The binder covers a patch of a putative gamma-glutamylcyclotransferase from Pseudomonadota made up of exposed strands, one face of a helix and the start of the chain. Hydrophobic side chains lie there among charged and polar ones. The binder is a helical minibinder of 75 residues. All structures and outcomes here are computed, and none has been measured in an experiment.

Target sequence: MRFFFYGTLLDPDVTALVLGRRMAPGMFQRAILPGHARWRVQGGSYPIVVPDARAEVVGAVVSGLSQRDIERLARYEGPGYRIAPLKVKLGGVTTVVSVFEPVKSRLQPSRDVWDLHQWQLQAKRAFISRVRAALSAPPAYSRP

Starting binder sequence: NDYYMIKLMSLERQRTYLRRLYKLFEEDKDLFTEEDLKDILKVVKELKKSADKKDKEFAQKFIKKIEEQIKKKSQ

This is the structural model for those sequences.
């Protein structure tokens, strides 16, 4: 199962922290999610994607994830996201992949467009500190 | 098996994922390789074992369609 990443998991330090190892750069392939917009979530620095026929989201498809990797990703994303299938453009080819999509009842978009580079400059350090702390806590419930 | 991760979801989330996957399959069956279809088939067969009648009926329909497509690809 290939996953499309569109948010904080595009950052190699975040993926290294979540998966417990550095991913090879070649494991990430640029892809486009058509018909969606990417917004900062209300009350957080991370993004969600929502349907928007006029927009598209640039992200990456990641292959070679183990069962344990996917379990770690699901724990990181928490109950605000669910795994769902959808179509992306990968090298110009329509491909079915899995995505962590927002659960509408749990997460709402802000009016701010989410940008990876801006997030890396402004929010990443504090975000990683919170993630590292959460990963050291007993596994029970996931973060909002 | 890339699709077996669906079994780690709650039953409600499994239903949602598999029904959305069925819709994509019906729209364009050629988006799925034979290997994808074999992996999906294993997961849908597990859903067929559900006590929920709607799950069983959906699973039986999807299994039939997957098997037809696998047979077509092997010819």
């Amino acid at each position: 199962m290939r996953f499309f990443f569109y948010g904080t998991l595009l950052d190699p330090d975040v993926t290294a922290l979540v998966l417990g190892r550095r991913m090879a750069p070649g494991m990430f392939q640029r892809a486009i999610l058509p018909g969606h917009a990417r917004w900062r979530v209300q009350g957080g620095s991370y993004p969600i994607v929502v349907p928007d026929a006029r927009a598209e989201v640039v992200g990456a498809v990641v292959s070679g994830l183990s069962q344990r990797d996917i379990e770690r990703l699901a724990r990181y994303e928490g109950p605000g996201y669910r795994i769902a299938p959808l179509k992306v453009k990968l090298g110009g080819v329509t491909t079915v992949v899995s995505v962590f999509e927002p659960v509408k009842s749990r997460l709402q978009p802000s009016r701010d467009v989410w940008d990876l580079h801006q997030w890396q400059l402004q929010a990443k350090r504090a975000f990683i500190s919170r993630v590292r702390a959460a990963l050291s806590a007993p596994p029970a419930y996931s973060r909002p | 098996n890339d699709y077996y991760m669906i079994k780690l979801m709650s039953l409600e989330r499994q239903r949602t994922y598999l029904r959305r996957l069925y819709k994509l399959f019906e729209e364009d069956k050629d988006l799925f390789t034979e290997e994808d279809l074999k992996d999906i088939l294993k997961v849908v067969k597990e859903l067929k074992k559900s006590a929920d009648k709607k799950d069983k009926e959906f699973a039986q329909k999807f299994i039939k369609k997957i098997e037809e497509q696998i047979k077509k690809k092997s010819q």

The binder's first helix meets target Met1, Gln67 and Ile70, while its second runs along the target strand from Arg82 to Lys87. Each variant is made from the running best, initially this starting design, and compared with it.

Binder Tyr17, in the second helix, rests on target Ile83, Ala84 and Pro85 and hydrogen-bonds to Ser98. Would Tyr17 to Ile leave binding unaffected?

Result: No, predicted binding drops sharply. Of those partners, Ile keeps only Pro85. A short, branched side chain probably cannot cover the strand as a flat ring does.

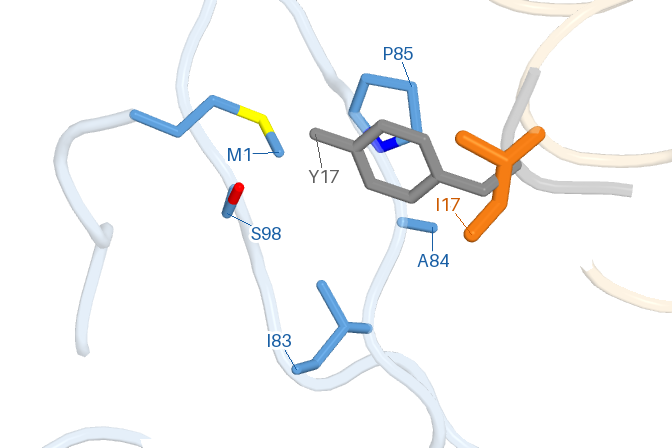
Tyr17 to Ile, with the old side chain gray, the new one orange and target Met1, Ile83, Ala84, Pro85 and Ser98 blue. In every panel, a dashed line is a polar contact in that particular model; the text follows the consensus of the predictions, so the two can differ.

Farther along that helix, binder Leu24 touches target Pro85, Lys87 and Val96. Is the Leu24 to Met variant a poorer binder than the running best?

Result: No, it is predicted to be about equivalent, and Leu stays. Met retains target Pro85 and Val96 and trades Lys87 for Leu86, suggesting that a similarly sized hydrophobic side chain can fill this space.

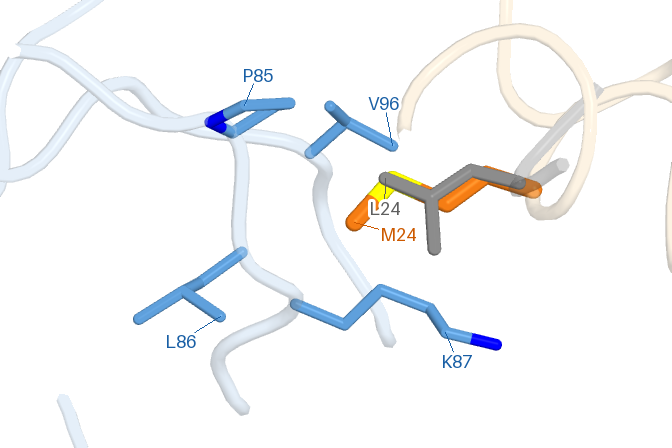
Leu24 to Met beside target Pro85, Leu86, Lys87 and Val96.

Binder Arg20, also in the second helix, lies against target Pro85 and forms a salt bridge with Glu101, close to the positive Arg82. What does Arg20 to Ser do to affinity?

Result: Computed affinity shows no discernible change, and Arg stays. Ser touches only target Pro85. Losing an attraction and a repulsion together may roughly cancel out.

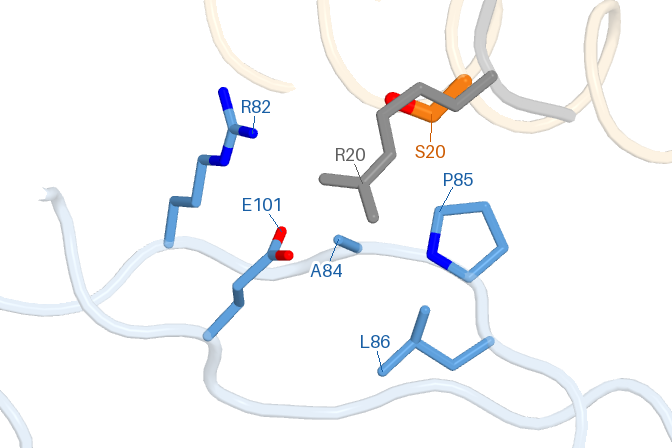
Arg20 to Ser near target Arg82, Pro85 and Glu101.

Would Tyr17 to Gly, removing the binder side chain that meets target Ile83, Ala84, Pro85 and Ser98, leave binding unchanged?

Result: No, modelled binding falls steeply. Gly only grazes the strand, the binder shifts, and its Met5 leaves target Gln67 and Ile70. Lost ring packing is the likely cause, and glycine's flexibility may also loosen the helix.

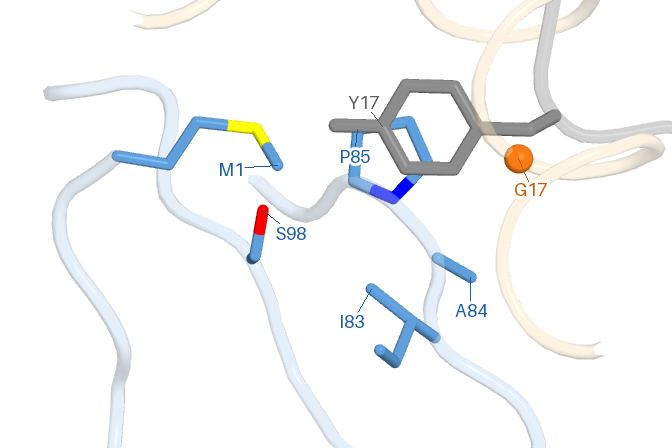
Tyr17 to Gly with target Ile83, Ala84, Pro85 and Ser98.

In the binder's first helix, Asp2 hydrogen-bonds to the backbone of target Met1, a residue that Ile6 brushes. In its second, Arg13 skims target Pro79, Tyr81 and Arg82, and Tyr17 covers the strand. Do Asp2 to Ile, Ile6 to Val, Arg13 to Asp and Tyr17 to Thr together make a poorer binder?

Result: Yes, it is predicted to be poorer. The binder shifts, Ile2 touches target Met1 without the hydrogen bond, and Thr17 reaches only target Pro85. Either loss could matter, but this variant cannot separate the four edits.

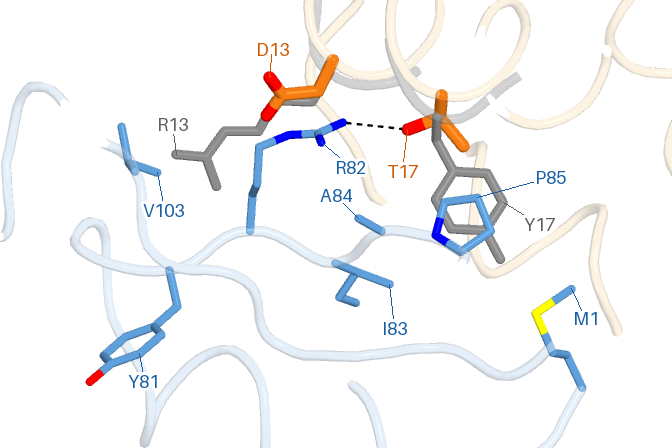
Tyr17 to Thr and Arg13 to Asp along target Tyr81 through Pro85.

Binder Asn1, at the tip of the chain, has no lasting contact with the target. How does Asn1 to Ser affect affinity?

Result: Predicted affinity increases, and Ser1 joins the running best. It only brushes target Met1, so the contacts do not explain the gain.

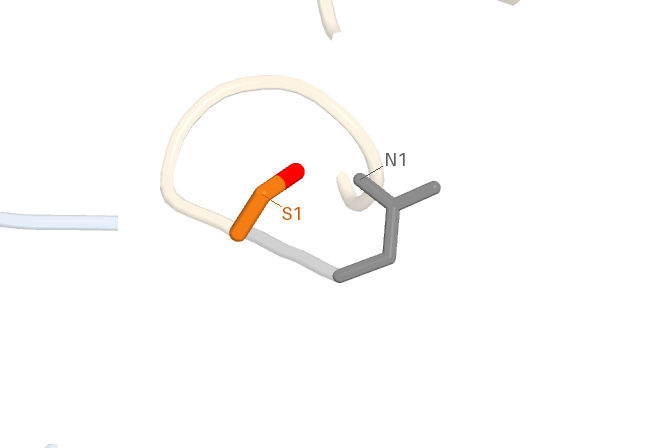
Asn1 to Ser, with no target residue near enough to be drawn.

Binder Tyr3, in the first helix, grazes target Val96. Is it true that Tyr3 to Phe leaves binding unaffected?

Result: Yes, predicted binding is essentially unaffected, and Tyr stays. Phe settles more fully against target Val96, but neither that contact nor the missing hydroxyl seems to count for much.

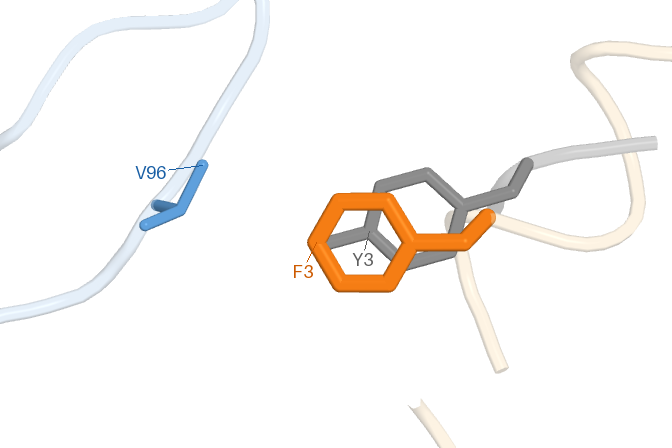
Tyr3 to Phe beside target Val96.

Binder Arg13 now lightly touches target Tyr81 and Arg82. Is the Arg13 to Tyr variant a poorer binder?

Result: Yes, it is modelled as poorer. Tyr leans on target Arg82, but binder Asp2 loses a salt bridge to target Arg2, and binder Met5 and Leu8 leave target Gln67. Accommodating the ring may disturb how the first helix sits.

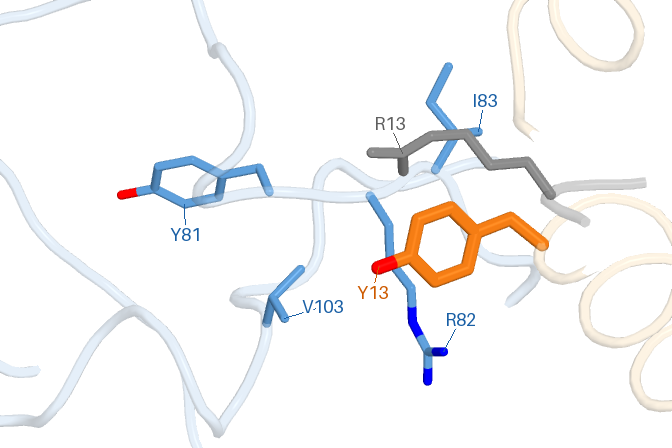
Arg13 to Tyr near target Tyr81, Arg82, Ile83 and Val103.

Binder Met5 touches target Met1, Gln67 and Ile70, and binder Leu8 also meets Gln67. Binder Tyr17 and Leu24 flank target Pro85. What happens to affinity with Met5 to Leu, Leu8 to Asn, Tyr17 to Glu and Leu24 to Met?

Result: Expected affinity decreases greatly, and the binder can no longer be placed reliably. Leu24 to Met is tolerated alone, so suspicion falls on the other edits, particularly a charge replacing the ring over a hydrophobic patch.

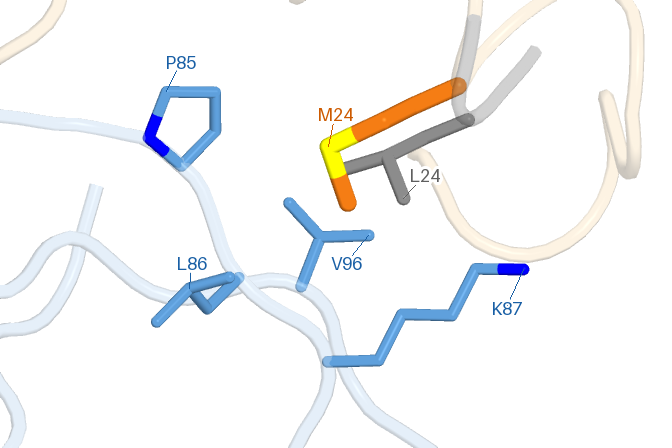
Leu24 to Met with target Pro85, Leu86, Lys87 and Val96.

Binder Asp36, in the third helix, makes no consistent target contact. Would Asp36 to Asn leave binding as it is?

Result: No, predicted binding rises, and Asn36 is carried forward with Ser1. Asn only skims target Met1, while first-helix contacts rearrange: binder Asp2 trades target Arg2 for a hydrogen bond to the Met1 backbone, and binder Met5 reaches target Phe3. Removing a charge may make it easier for the third helix to lie near the target.

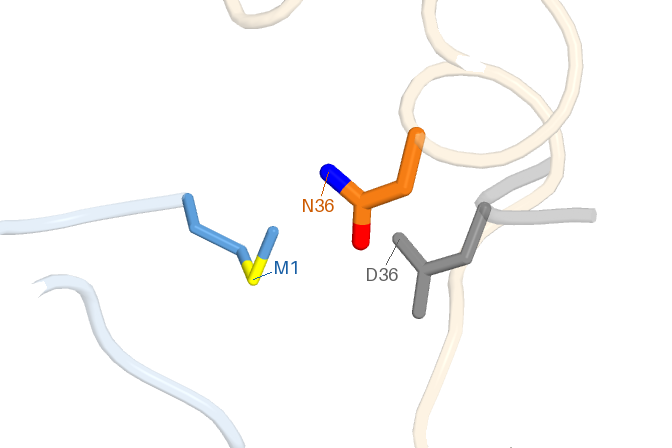
Asp36 to Asn near target Met1.

Binder Leu24 now rests on target Pro85 and Lys87. Does Leu24 to Ala make a poorer binder than the running best?

Result: Yes, its computed binding is weaker. Ala scarcely reaches target Lys87, and binder Tyr17 loses its hydrogen bond to target Ser98. Since Met is tolerated here, the position appears to need hydrophobic bulk more than one exact shape.

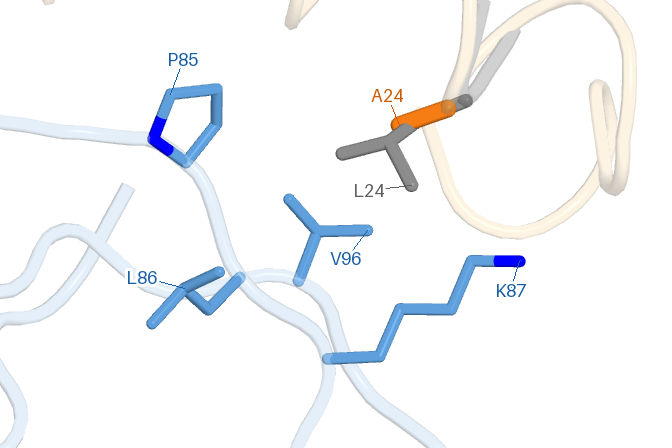
Leu24 to Ala beside target Pro85, Leu86, Lys87 and Val96.

Binder Phe32, in the loop after the second helix, makes glancing contact with target Val96. What is the effect of Phe32 to Asp on affinity?

Result: Predicted affinity decreases sharply. Asp finds no stable partner on the target, and binder Arg13 loses hydrogen bonds to the backbone of target Pro79 and Tyr81. The small local contact hardly explains so large a drop; perhaps a charge here upsets the binder's own packing.

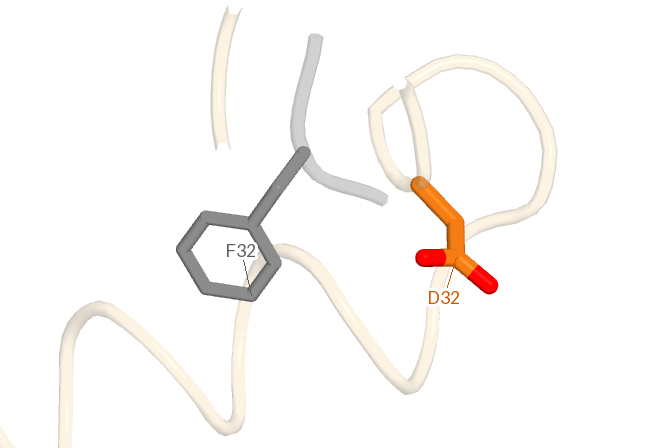
Phe32 to Asp, with the old binder laid onto the new pose and no target residue near enough to be drawn.

Binder Met5 touches target Phe3, Ile70, Ile83 and Ser98, and binder Tyr17 covers the strand. Binder Leu21 spans target Met1 and Pro85, while binder Glu27 pairs with target Lys87. Would Met5 to Arg, Tyr17 to Arg, Leu21 to Met and Glu27 to Ala leave binding unaffected?

Result: No, modelled binding drops greatly, with no dependable bound arrangement. Placing two charges against largely hydrophobic surface while removing a salt bridge is plausibly costly, though no single edit can be blamed.

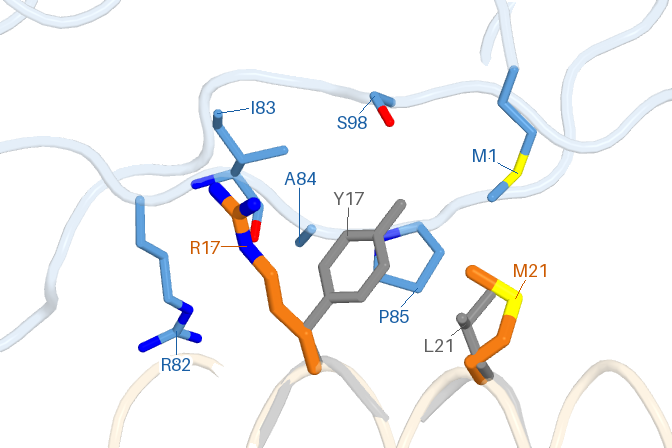
Tyr17 to Arg and Leu21 to Met, laid onto the earlier design's pose, near target Met1, Ile83, Pro85 and Ser98.

Binder Asp2 lies against target Met1 and hydrogen-bonds to its backbone. Is the Asp2 to Pro variant a poorer binder?

Result: Yes, it is predicted to be far poorer. Pro still touches target Met1, but the hydrogen bond is gone, and binder Leu21 loses its Met1 contact. The missing polar group, proline's constraint on the backbone, or both may be responsible.

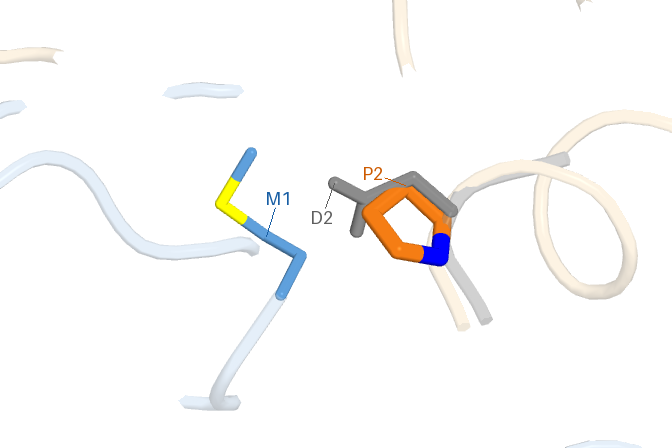
Asp2 to Pro beside target Met1.

Binder Tyr4 touches target Gln67 and hydrogen-bonds to Glu71. Binder Tyr17 covers the strand, and Arg20 and Glu27 form salt bridges to target Glu101 and Lys87, respectively. How does affinity respond to Tyr4 to Gln, Tyr17 to Met, Arg20 to Met and Glu27 to Trp?

Result: Computed affinity falls steeply, and the binder's position becomes too uncertain to assign contacts. Losing the ring at position 17 fits the earlier drops, but the other edits may contribute.

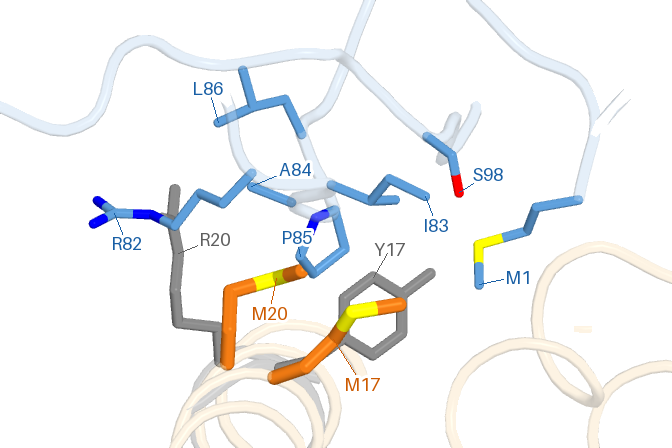
Tyr17 to Met and Arg20 to Met, laid onto the earlier design's pose, along target Arg82 through Leu86.

Leucine offers hydrophobic bulk where binder Tyr17 meets target Ile83, Ala84, Pro85 and Ser98. Would Tyr17 to Leu leave binding unchanged?

Result: No, predicted binding drops sharply, and no reliable placement emerges. Together with the Ile variant, this suggests that hydrophobicity is insufficient here without the reach and flat face of a ring.

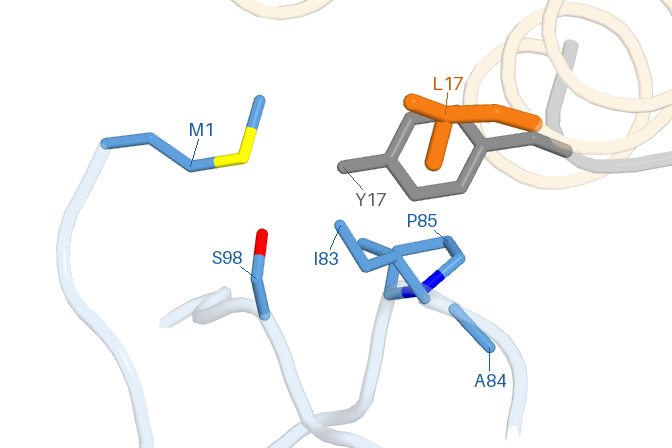
Tyr17 to Leu with target Ile83, Ala84, Pro85 and Ser98.

Binder Arg13 hydrogen-bonds to the backbone of target Pro79 and Tyr81, touches Arg82 and lies near Arg106. Binder Tyr17 holds its usual strand contacts. Binder Leu31 meets target Lys87, Thr94 and Val96, the last also brushed by binder Phe32. Do Arg13 to Gln, Tyr17 to Phe, Leu31 to Lys and Phe32 to Ile make a poorer binder?

Result: No, it is predicted to bind better, and all four edits enter the running best. Phe17 keeps target Ile83, Ala84 and Pro85 without bonding to Ser98, so the hydroxyl appears dispensable. Gln13, Lys31 and Ile32 touch the target only lightly. Elsewhere, binder Tyr4 gains a hydrogen bond to target Gln67, and binder Leu24 and Asp28 gain packing against target Leu86 and Lys87, respectively. Less charge repulsion at position 13 may help, but the credit belongs to the set.

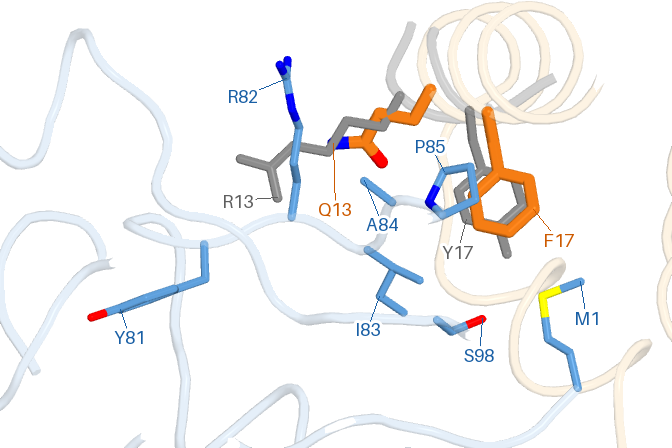
Tyr17 to Phe and Arg13 to Gln with target Tyr81 through Pro85 and Ser98.

Binder Leu21, a helical turn beyond Phe17, touches target Met1 and Pro85. What does Leu21 to Tyr do to affinity?

Result: Modelled affinity decreases greatly. Tyr keeps target Pro85 but exchanges Met1 for Val96. Binder Tyr4 loses its hydrogen bond to target Gln67, and binder Met5 leaves target Phe3. The larger side chain probably crowds this spot and unsettles the first helix.

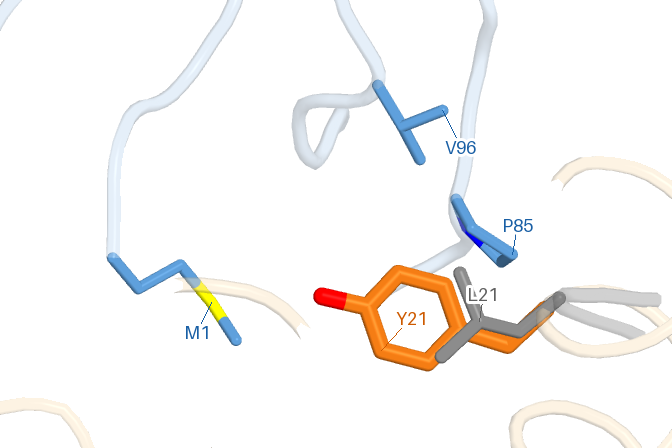
Leu21 to Tyr among target Met1, Pro85 and Val96.

Binder Asp28, late in the second helix, lies against target Lys87 and Thr94 and forms a salt bridge with that lysine. Is it true that Asp28 to Glu leaves binding unaffected?

Result: Yes, predicted binding is essentially the same, and Asp stays. Glu keeps these contacts, although binder Glu27 loses its own bridge to target Lys87. Either acid seems able to serve here.

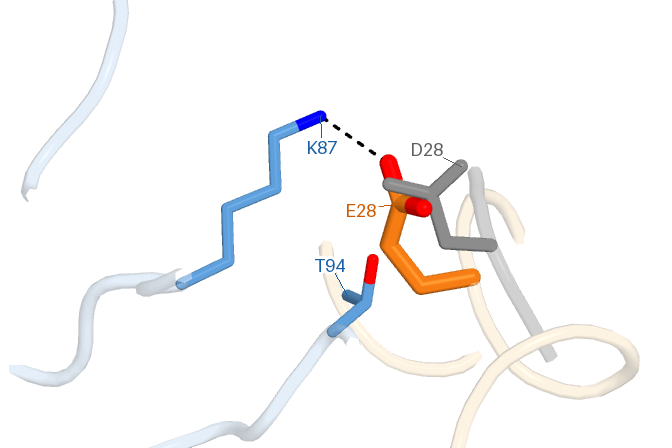
Asp28 to Glu beside target Lys87 and Thr94.

The overall best design carries Asn1 to Ser, Arg13 to Gln, Tyr17 to Phe, Leu31 to Lys, Phe32 to Ile and Asp36 to Asn. It is predicted to bind far better than the starting design, and its interface is modelled with confidence.

Final binder sequence: SDYYMIKLMSLEQQRTFLRRLYKLFEEDKDKITEENLKDILKVVKELKKSADKKDKEFAQKFIKKIEEQIKKKSQ

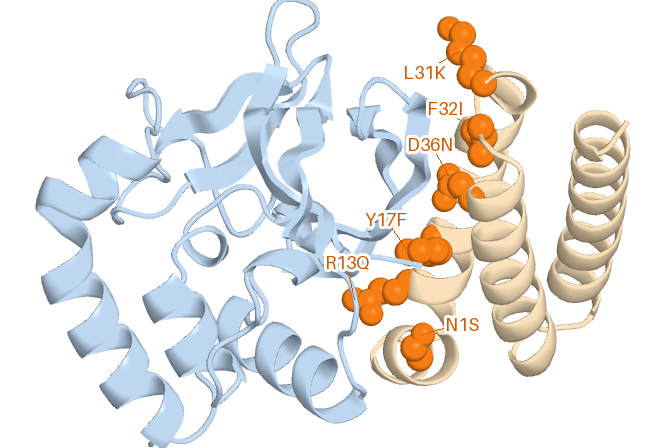
The whole final complex, with the target pale blue, the binder pale orange and side chains that differ from the start as orange spheres.

What, then, does this target want? The predictions favor a hydrophobic helix face laid over target Ile83 through Lys87. On the binder, that means an aromatic ring at position 17, Leu rather than the bulkier Tyr at 21, and Leu or Met at 24. At the edge of that face, the binder's acids at 27 and 28 pair with target Lys87, while its Arg20 salt bridge appears optional.

Around this core, the favored design has binder Asp2 bonding to the backbone of target Met1, binder Met5 against target Phe3 and Ile83, and binder Tyr4 and Leu8 on the target helix, though positions 4, 5 and 8 are never edited alone. The predictions also prefer Ser at binder position 1 and neutral Asn at 36, which in the final complex hydrogen-bonds to the backbone of target Val96. They disfavor every nonaromatic replacement tried at binder position 17, along with Pro at 2, Tyr at 13 or 21, Ala at 24 and Asp at 32.